# Mutating a nanobody against a DJ-1/PfpI family protein

The target is a DJ-1/PfpI family protein from Pseudomonadota, possibly a single domain of it.

Target sequence: MSPPRPHQVVAIAYDRLCTFEFGCVTELFALERPELGVDWYRFAVCAIEPGPLRAAGGITVSAPHKLAMLDRADTIIIPGWRDPDELPPAALLKKLRAAYARGARLCSIC

Starting nanobody: DVQLQESGGGLVQAGGSLRLSCAASGSILSFDYLGWWRQAPGKEREFVARINPAGYTYLADSVKGRFTISIDSAENTLALQMNRLKPEDTAVYYCFAWDDGDYWGQGTQVTVSS

The predicted pose of the binder on its target:
């Protein structure tokens, strides 16, 4: 009997990052819970676009994964969005459509 | 397979201007992002500017107000207008395109003499 595969949660990071929403995601999902004794899920962050990702306070962030990480996601978290009048990259939309088609959960935080 | 070719580099005196162009083998508007990066000798490649097909631009602080990035959709080219050049702008400039894959040009040398 193979052990169950942990649920893969992936949050996106983007330029002009909504830093509060992103911070909420990392506090909820990146915080280790050793008292539970099991690995309920894996958490990863991917950059959805190339180049520097600006955030509040004049900082820049980097993510360890690229957009292809979304292909492994069972849950995708979109932590806000930088501008409601700006369309996301077409490559992101393609990944989100493919994730929806395979049954992944798409979640947003606003 | 996408090929990018830069042109317009060269030697210029400080305070001068150059215009870089980048031609693509496929439609330049098919990418999510287009941009320019540069690499000075002994340094890491650094971001200069990017643009998306809708016209949103982002320029690095070190070039803001001096450089302009643009797309010429009729010529299928990406351009970088570089004004008020400084010796610190001396580098190999790379055209960059992105559609979930990274596409780089061969680079063009820009040298700014004092």
């Amino acid at each position: 009997m193979s052990p169950p595969r942990p649920h893969q949660v992936v949050a996106i990071a983007y330029d002009r990052l909504c830093t509060f929403e992103f911070g909420c995601v990392t506090e909820l999902f990146a915080l280790e819970r050793p008292e539970l004794g099991v690995d309920w899920y894996r958490f990863a962050v991917c950059a959805i676009e190339p180049g520097p990702l600006r955030a509040a306070g004049g900082i820049t962030v980097s993510a360890p994964h690229k957009l292809a990480m979304l292909d492994r996601a069972d849950t995708i978290i979109i932590p806000g969005w930088r501008d409601p009048d700006e369309l996301p990259p077409a490559a992101l939309l393609k990944k989100l459509r493919a994730a929806y088609a395979r049954g992944a959960r798409l979640c947003s935080i606003c | 397979d996408v090929q990018l070719q830069e042109s317009g580099g060269g030697l210029v005196q400080a305070g001068g201007s150059l215009r870089l162009s980048c031609a693509a083998s496929g439609s330049i508007l098919s990418f999510d992002y287009l941009g320019w990066w540069r690499q000075a000798p002994g340094k890491e490649r650094e971001f200069v500017a990017r643009i998306n097909p809708a016209g949103y631009t982002y320029l690095a602080d070190s070039v803001k107000g001096r450089f302009t990035i643009s797309i010429d959709s009729a010529e299928n080219t990406l351009a970088l207008q570089m004004n008020r050049l400084k010796p610190e702008d001396t580098a190999v400039y790379y055209c960059f395109a992105w559609d979930d894959g990274d596409y780089w040009g061969q680079g063009t040398q820009v040298t700014v003499s004092s």

Numbering runs sequentially along each chain, not by an antibody scheme. All structures and binding outcomes here are computed, and none has been tested experimentally.

The nanobody sits across the target's Ile48–Pro52 loop, touching it with Tyr33, Trp37, Phe47, Arg50, Tyr58, Phe96 and Trp98. CDR1 also reaches the target's Pro89–Ala91, while CDR2 meets Asp15, Arg54 and Glu86, and CDR3 pairs with Lys66 and Lys95. Each variant is built on the best design so far, called the baseline.

## R50G, Y56W, F96M and D100L

Arg50 forms a salt bridge with the target's Asp15, and Asp100 with its Lys95. Tyr56 lies against target Glu86, and Phe96 against Pro50. These mutations yield a binder predicted to grip far less firmly than the baseline. No reliable pose emerges, though losing both salt bridges is a plausible cause.

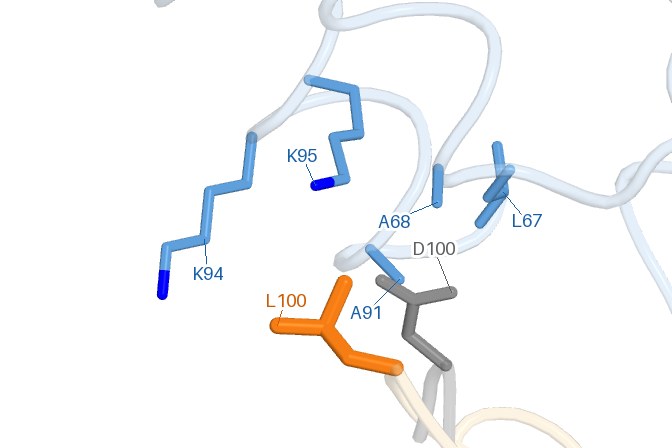
D100L beside target Leu67, Lys94 and Lys95, with the old side chain gray, the new one orange and target residues blue. Here and below, any dashes link polar atoms that lie close in one sampled model; only those that persist from model to model count as bonds in the text.

## D32E, Y56I and F96Y

Asp32 hydrogen-bonds to the target backbone at Ala90 and Ala91, while Tyr56 and Phe96 touch target Glu86 and Pro50. Together, the mutations shift predicted binding unfavorably. All three replacements keep those partners, but Trp98 loses the target's Ile48 and Glu49, perhaps reflecting a poorer fit along the loop.

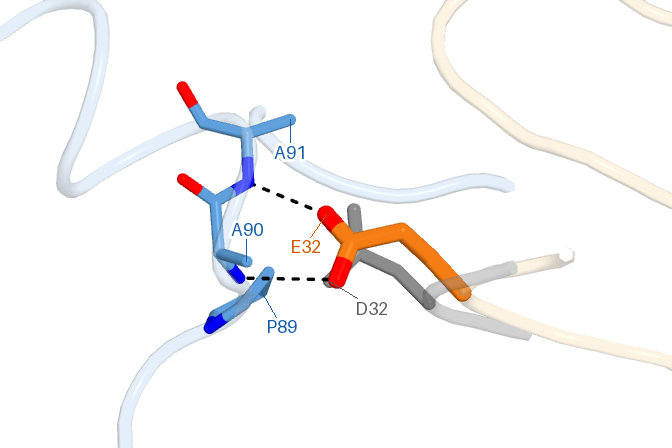
D32E with target Pro89, Ala90 and Ala91.

## D32F, Y33W, R50K and Y58K

Asp32 and Arg50 hold the target's Ala90–Ala91 backbone and Asp15. Tyr33 hydrogen-bonds to target Glu49 and Arg82, and Tyr58 rests on Pro52 and Arg54. The prediction is a large drop in binding, with no dependable pose. Lysine keeps arginine's charge but not its broad hydrogen-bonding head, one of several possible causes.

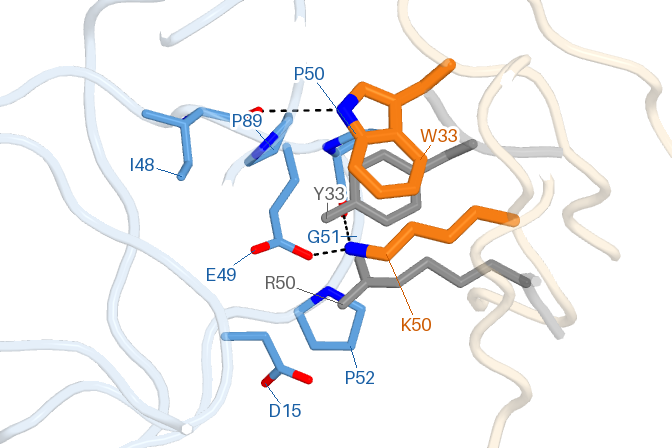
Y33W and R50K near target Asp15 and Ile48–Pro52.

## D100E

In CDR3, Asp100 touches the target's Leu67 and pairs with Lys95. Lengthening it gives a weaker predicted grip. Glu100 trades Leu67 for Ala91 and pairs with both Lys94 and Lys95, so the contacts do not readily explain the loss. An extra salt bridge is no guarantee of improvement.

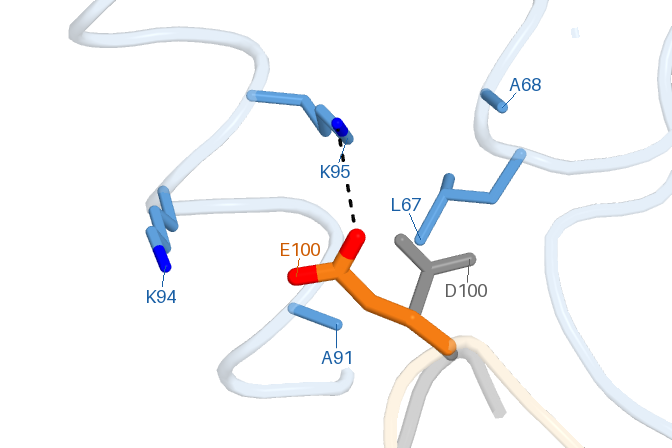
D100E among target Leu67, Ala91, Lys94 and Lys95.

## Y33F, Y58W, F96S and D100T

Tyr33, Tyr58 and Phe96 line the target's Glu49–Pro52 stretch, and Asp100 pairs with its Lys95. Placed in the baseline, these mutations move computed binding sharply downward. The pose is uncertain, but serine would remove a ring from against target Pro50, which may contribute.

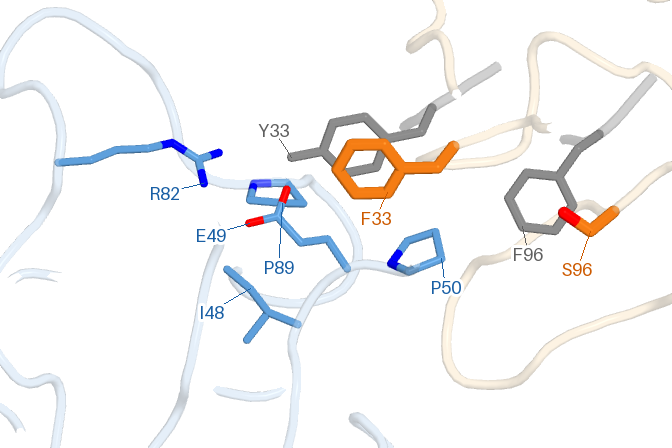
Y33F and F96S around target Glu49, Pro50 and Arg82.

## D32E, Y33G, Y56M and F96D

Asp32 contacts the target's Pro89–Ala91 and Tyr56 its Glu86, while Tyr33 and Phe96 both press on Pro50. Binding is predicted to fall steeply, and no trustworthy pose results. Replacing both rings with a gap and a charge probably suits that nonpolar proline poorly.

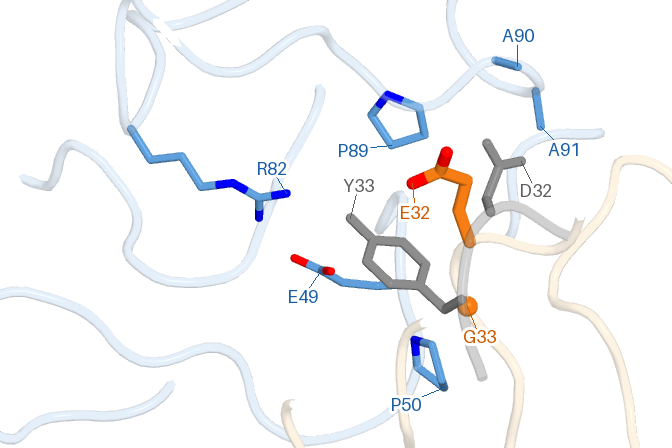
D32E and Y33G near target Glu49, Pro50 and Pro89–Ala91.

## Y58F

Tyr58, in CDR2, rests on the target's Pro52 and Arg54. Removing its hydroxyl yields a binder predicted to grip more firmly, and this becomes the baseline. Phe58 keeps both contacts and adds target Asp15. The ring seems to be what matters, and it may settle more closely without the hydroxyl.

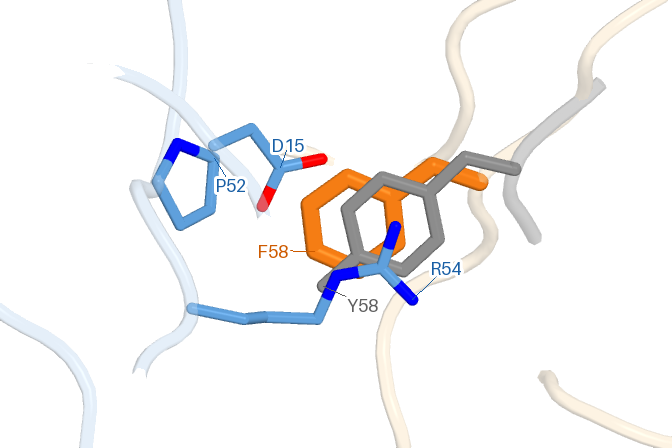
Y58F with target Asp15, Pro52 and Arg54.

## Y33F, G55R and Y56D

Tyr33 hydrogen-bonds to the target's Glu49 and Arg82, Gly55 has no lasting contact, and Tyr56 touches Glu86. Predicted binding shifts strongly for the worse. Asp56 gains salt bridges to target Arg16 and Arg54, but Arg55 finds no steady partner. Phe33 loses both hydrogen bonds and its contact with target Pro89, while Phe58 loses Asp15 and Asp100 loses Leu67. These losses may outweigh the new charge pairs.

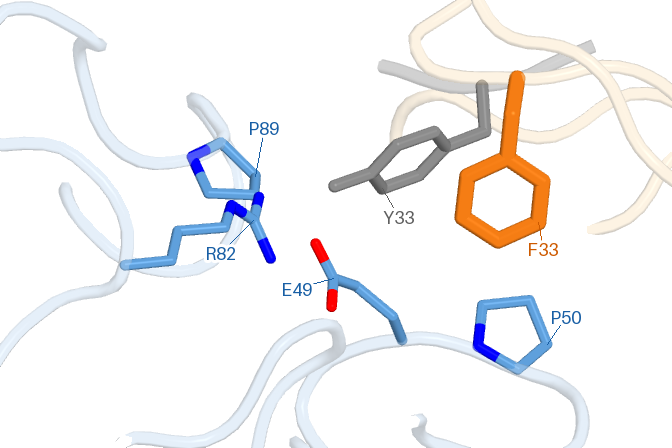
Y33F beside target Glu49, Pro50, Arg82 and Pro89.

## Y33F

Here the only change is to Tyr33, the hydrogen-bond partner of target Glu49 and Arg82. The prediction is reduced binding. Phe33 still packs against target Glu49, Pro50 and Pro89, but the hydrogen bonds vanish and Trp98 slips off Glu49. In this setting, the hydroxyl appears useful.

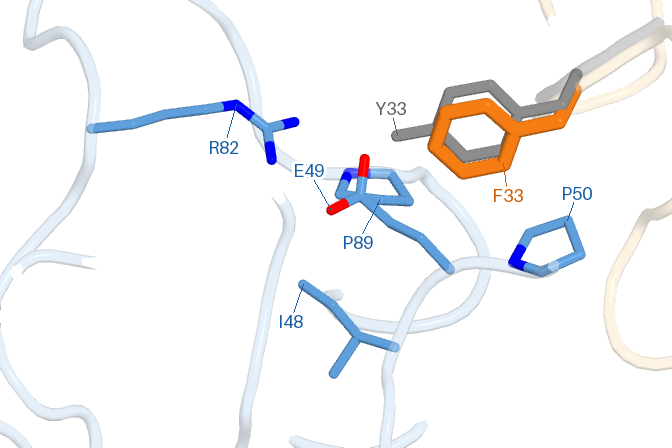
Y33F with target Ile48–Pro50, Arg82 and Pro89.

## D32Y, F58L and F96L

Asp32 binds the target's Ala90–Ala91 backbone, Phe58 covers its Asp15, Pro52 and Arg54, and Phe96 meets Pro50. The modelled grip is much weaker, and the pose is unresolved. Leucines may cover the prolines less well than flat rings, and tyrosine may crowd the backbone.

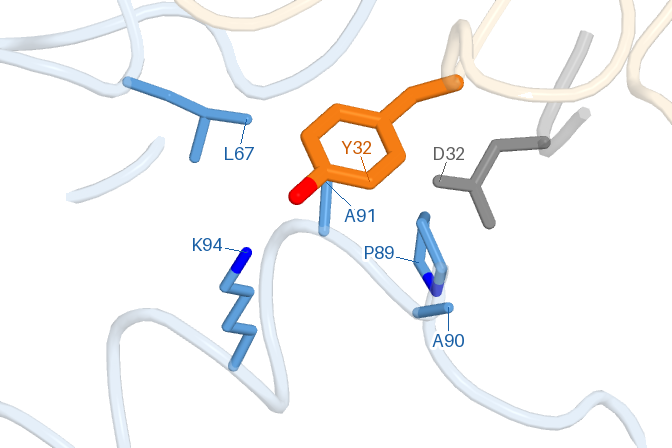
D32Y near target Pro89, Ala90 and Ala91.

## Y33F, Y56D and W98Q

Tyr33 bonds to target Glu49 and Arg82, Tyr56 touches Glu86, and Trp98 spans Glu49, Pro50, Leu67 and Ala91. These mutations shift predicted binding favorably, and all three enter the baseline.

Asp56 pairs with target Arg16 and Arg54, despite lying near Asp15. Gln98 touches only target Pro50, while Phe33 adds Ile48, Trp37 gains Pro50, and Arg50 gains Glu49 and a backbone hydrogen bond to Pro52. Since Y33F and Y56D fared badly alongside G55R, context matters. Removing the bulky tryptophan may let the loop seat differently, though W98Q is never tested alone.

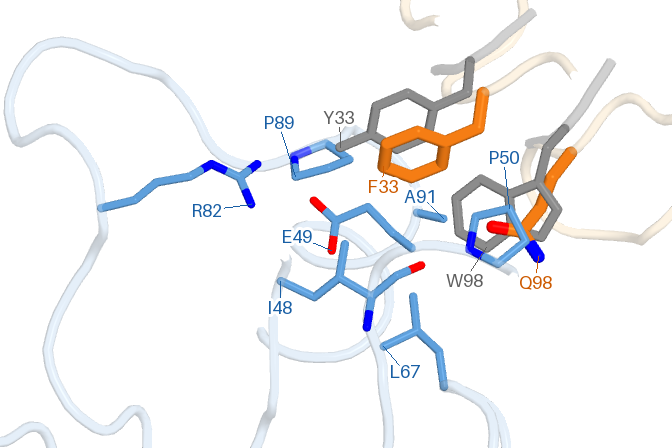
Y33F and W98Q around target Ile48–Pro50, Leu67 and Ala91.

## D100G

Asp100 now packs against the target's Lys94 and forms a salt bridge with it. Removing the side chain is predicted to leave binding about the same, so the baseline stays. Gly100 only grazes target Ala91, suggesting that the salt bridge contributes little.

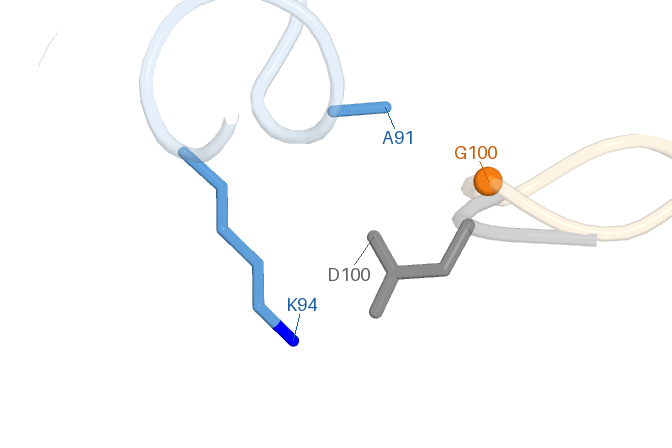
D100G beside target Ala91 and Lys94.

## R50T

Arg50 pairs with target Asp15, lies against Glu49, and hydrogen-bonds to the backbone of Pro50 and Pro52. Threonine yields a far weaker predicted grip, with no credible pose. This single mutation points to Arg50 as an anchor, probably because a short, neutral side chain cannot link those partners.

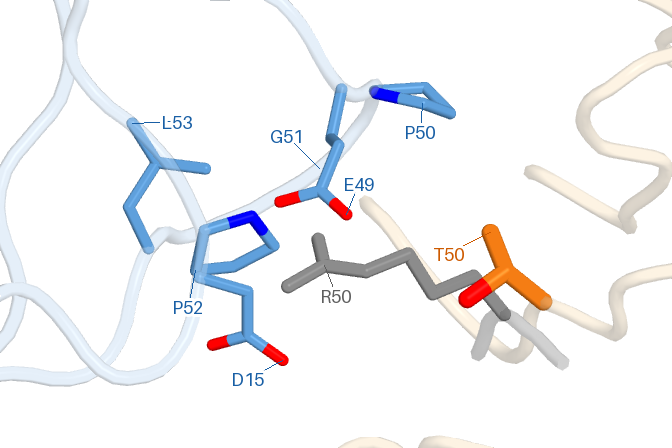
R50T near target Asp15 and Glu49–Leu53.

## R50P, F96Y, D99N and D100F

Arg50 ties the target's Asp15 to its loop, Phe96 meets target Pro50, Asp99 brushes Ala91, and Asp100 pairs with Lys94. Computed binding shifts heavily downward, leaving no reliable pose. Losing the arginine could suffice, and proline may also distort the binder's backbone.

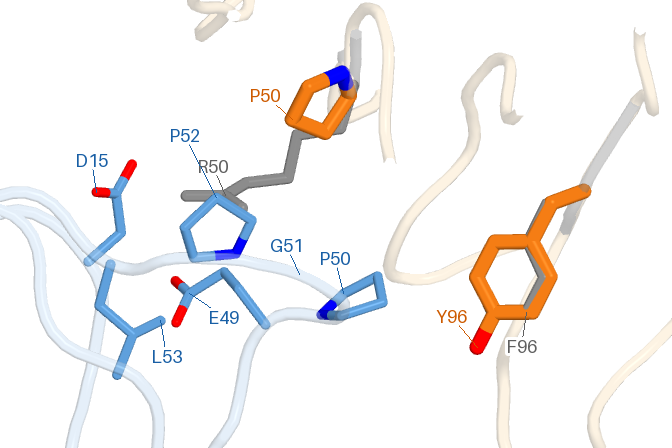
R50P and F96Y overlaid on the earlier pose, near target Asp15 and Glu49–Leu53.

## D32Y, F33Q, R50D and D100W

Asp32 and Phe33 meet the target's Pro89, with Phe33 also covering Ile48–Pro50. Arg50 and Asp100 pair with target Asp15 and Lys94. The prediction is greatly reduced binding, without a settled pose. Among other changes, aspartate at position 50 would turn attraction to target Asp15 into repulsion.

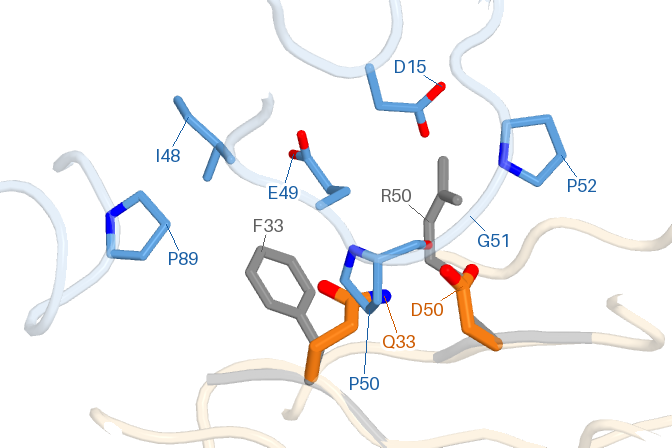
R50D and F33Q overlaid on the earlier pose, near target Asp15, Ile48–Pro52 and Pro89.

## A54R, G55R, F96Y and D100E

Ala54 and Gly55 make no lasting target contacts, Phe96 touches target Pro50, and Asp100 pairs with Lys94. The resulting binder is predicted to grip more firmly and becomes the baseline.

Arg55 now forms salt bridges with target Asp83 and Glu86, despite nearby Arg16 and Arg82, while the binder's Arg54 has no steady partner. Tyr96 keeps target Pro50, Glu100 keeps Lys94 and adds Ala91, and Gln98 gains a hydrogen bond to the Ile48 backbone. Arg55's pairings are a plausible source of the gain, but no mutation can be credited alone. G55R, F96Y and D100E all appeared in earlier setbacks.

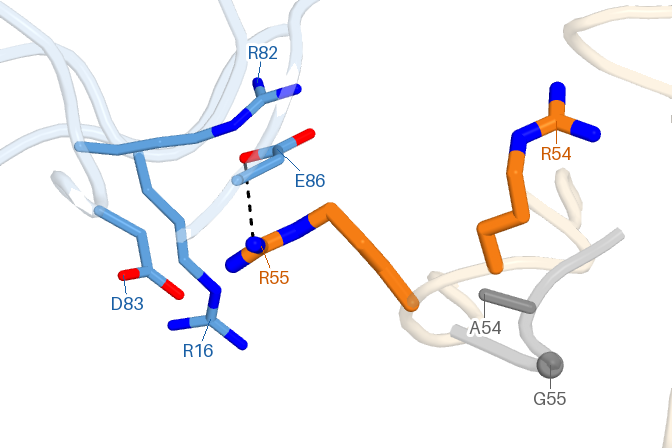
G55R and A54R near target Arg16, Arg82, Asp83 and Glu86, with the old binder overlaid on the new pose.

## D32V, F33Y, R50S and Y96W

Asp32 holds the target's Ala90–Ala91 backbone and Arg50 its Asp15, while Phe33 and Tyr96 flank Pro50. These mutations shift predicted binding far in the wrong direction, and no convincing pose remains. As with threonine, a short side chain at position 50 may be explanation enough.

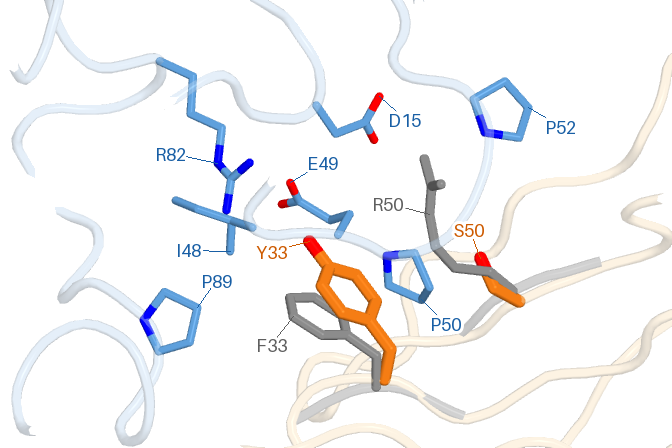
R50S and F33Y overlaid on the earlier pose, near target Asp15, Ile48–Pro50 and Pro52.

## What this target wants from a binder

The best design carries Y33F, A54R, G55R, Y56D, Y58F, F96Y, W98Q and D100E. Its modelled interface is confident, and its predicted binding is far better than at the start.

Final nanobody: DVQLQESGGGLVQAGGSLRLSCAASGSILSFDFLGWWRQAPGKEREFVARINPRRDTFLADSVKGRFTISIDSAENTLALQMNRLKPEDTAVYYCYAQDEGDYWGQGTQVTVSS

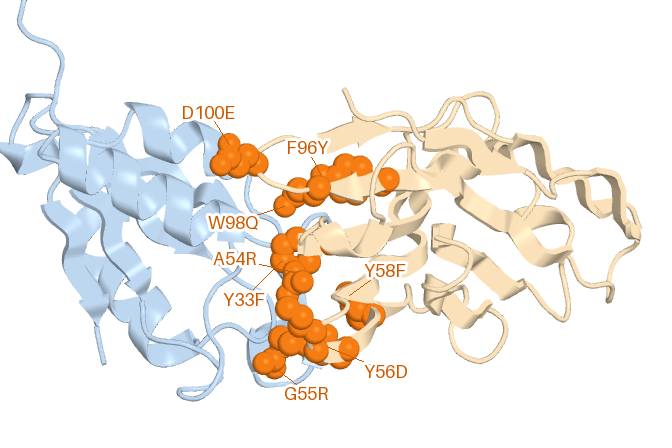
The final complex, with the target pale blue, the binder pale orange and side chains that differ from the start as orange spheres.

Above all, the predictions favor keeping Arg50, which links the target's Asp15 to the backbone of its Pro50 and Pro52. Every variant replacing it fares far worse. They also favor aromatic rings at binder positions 33, 58 and 96 around those prolines, with phenylalanine preferred over tyrosine at 58. Phe33 helps to make up a better design only in the company of Asp56 and Gln98.

Nearby, the favored charges complement the target: Asp56 faces its Arg16 and Arg54, and Arg55 faces its Asp83 and Glu86. Asp32 is worth keeping against the target's Ala90–Ala91 backbone, although it is never changed alone. Position 100 seems less important, since glycine is tolerated there.

The predictions argue against losing Arg50, stripping rings from around the prolines, and assuming that an added salt bridge will help or that a mutation will behave the same way in every background.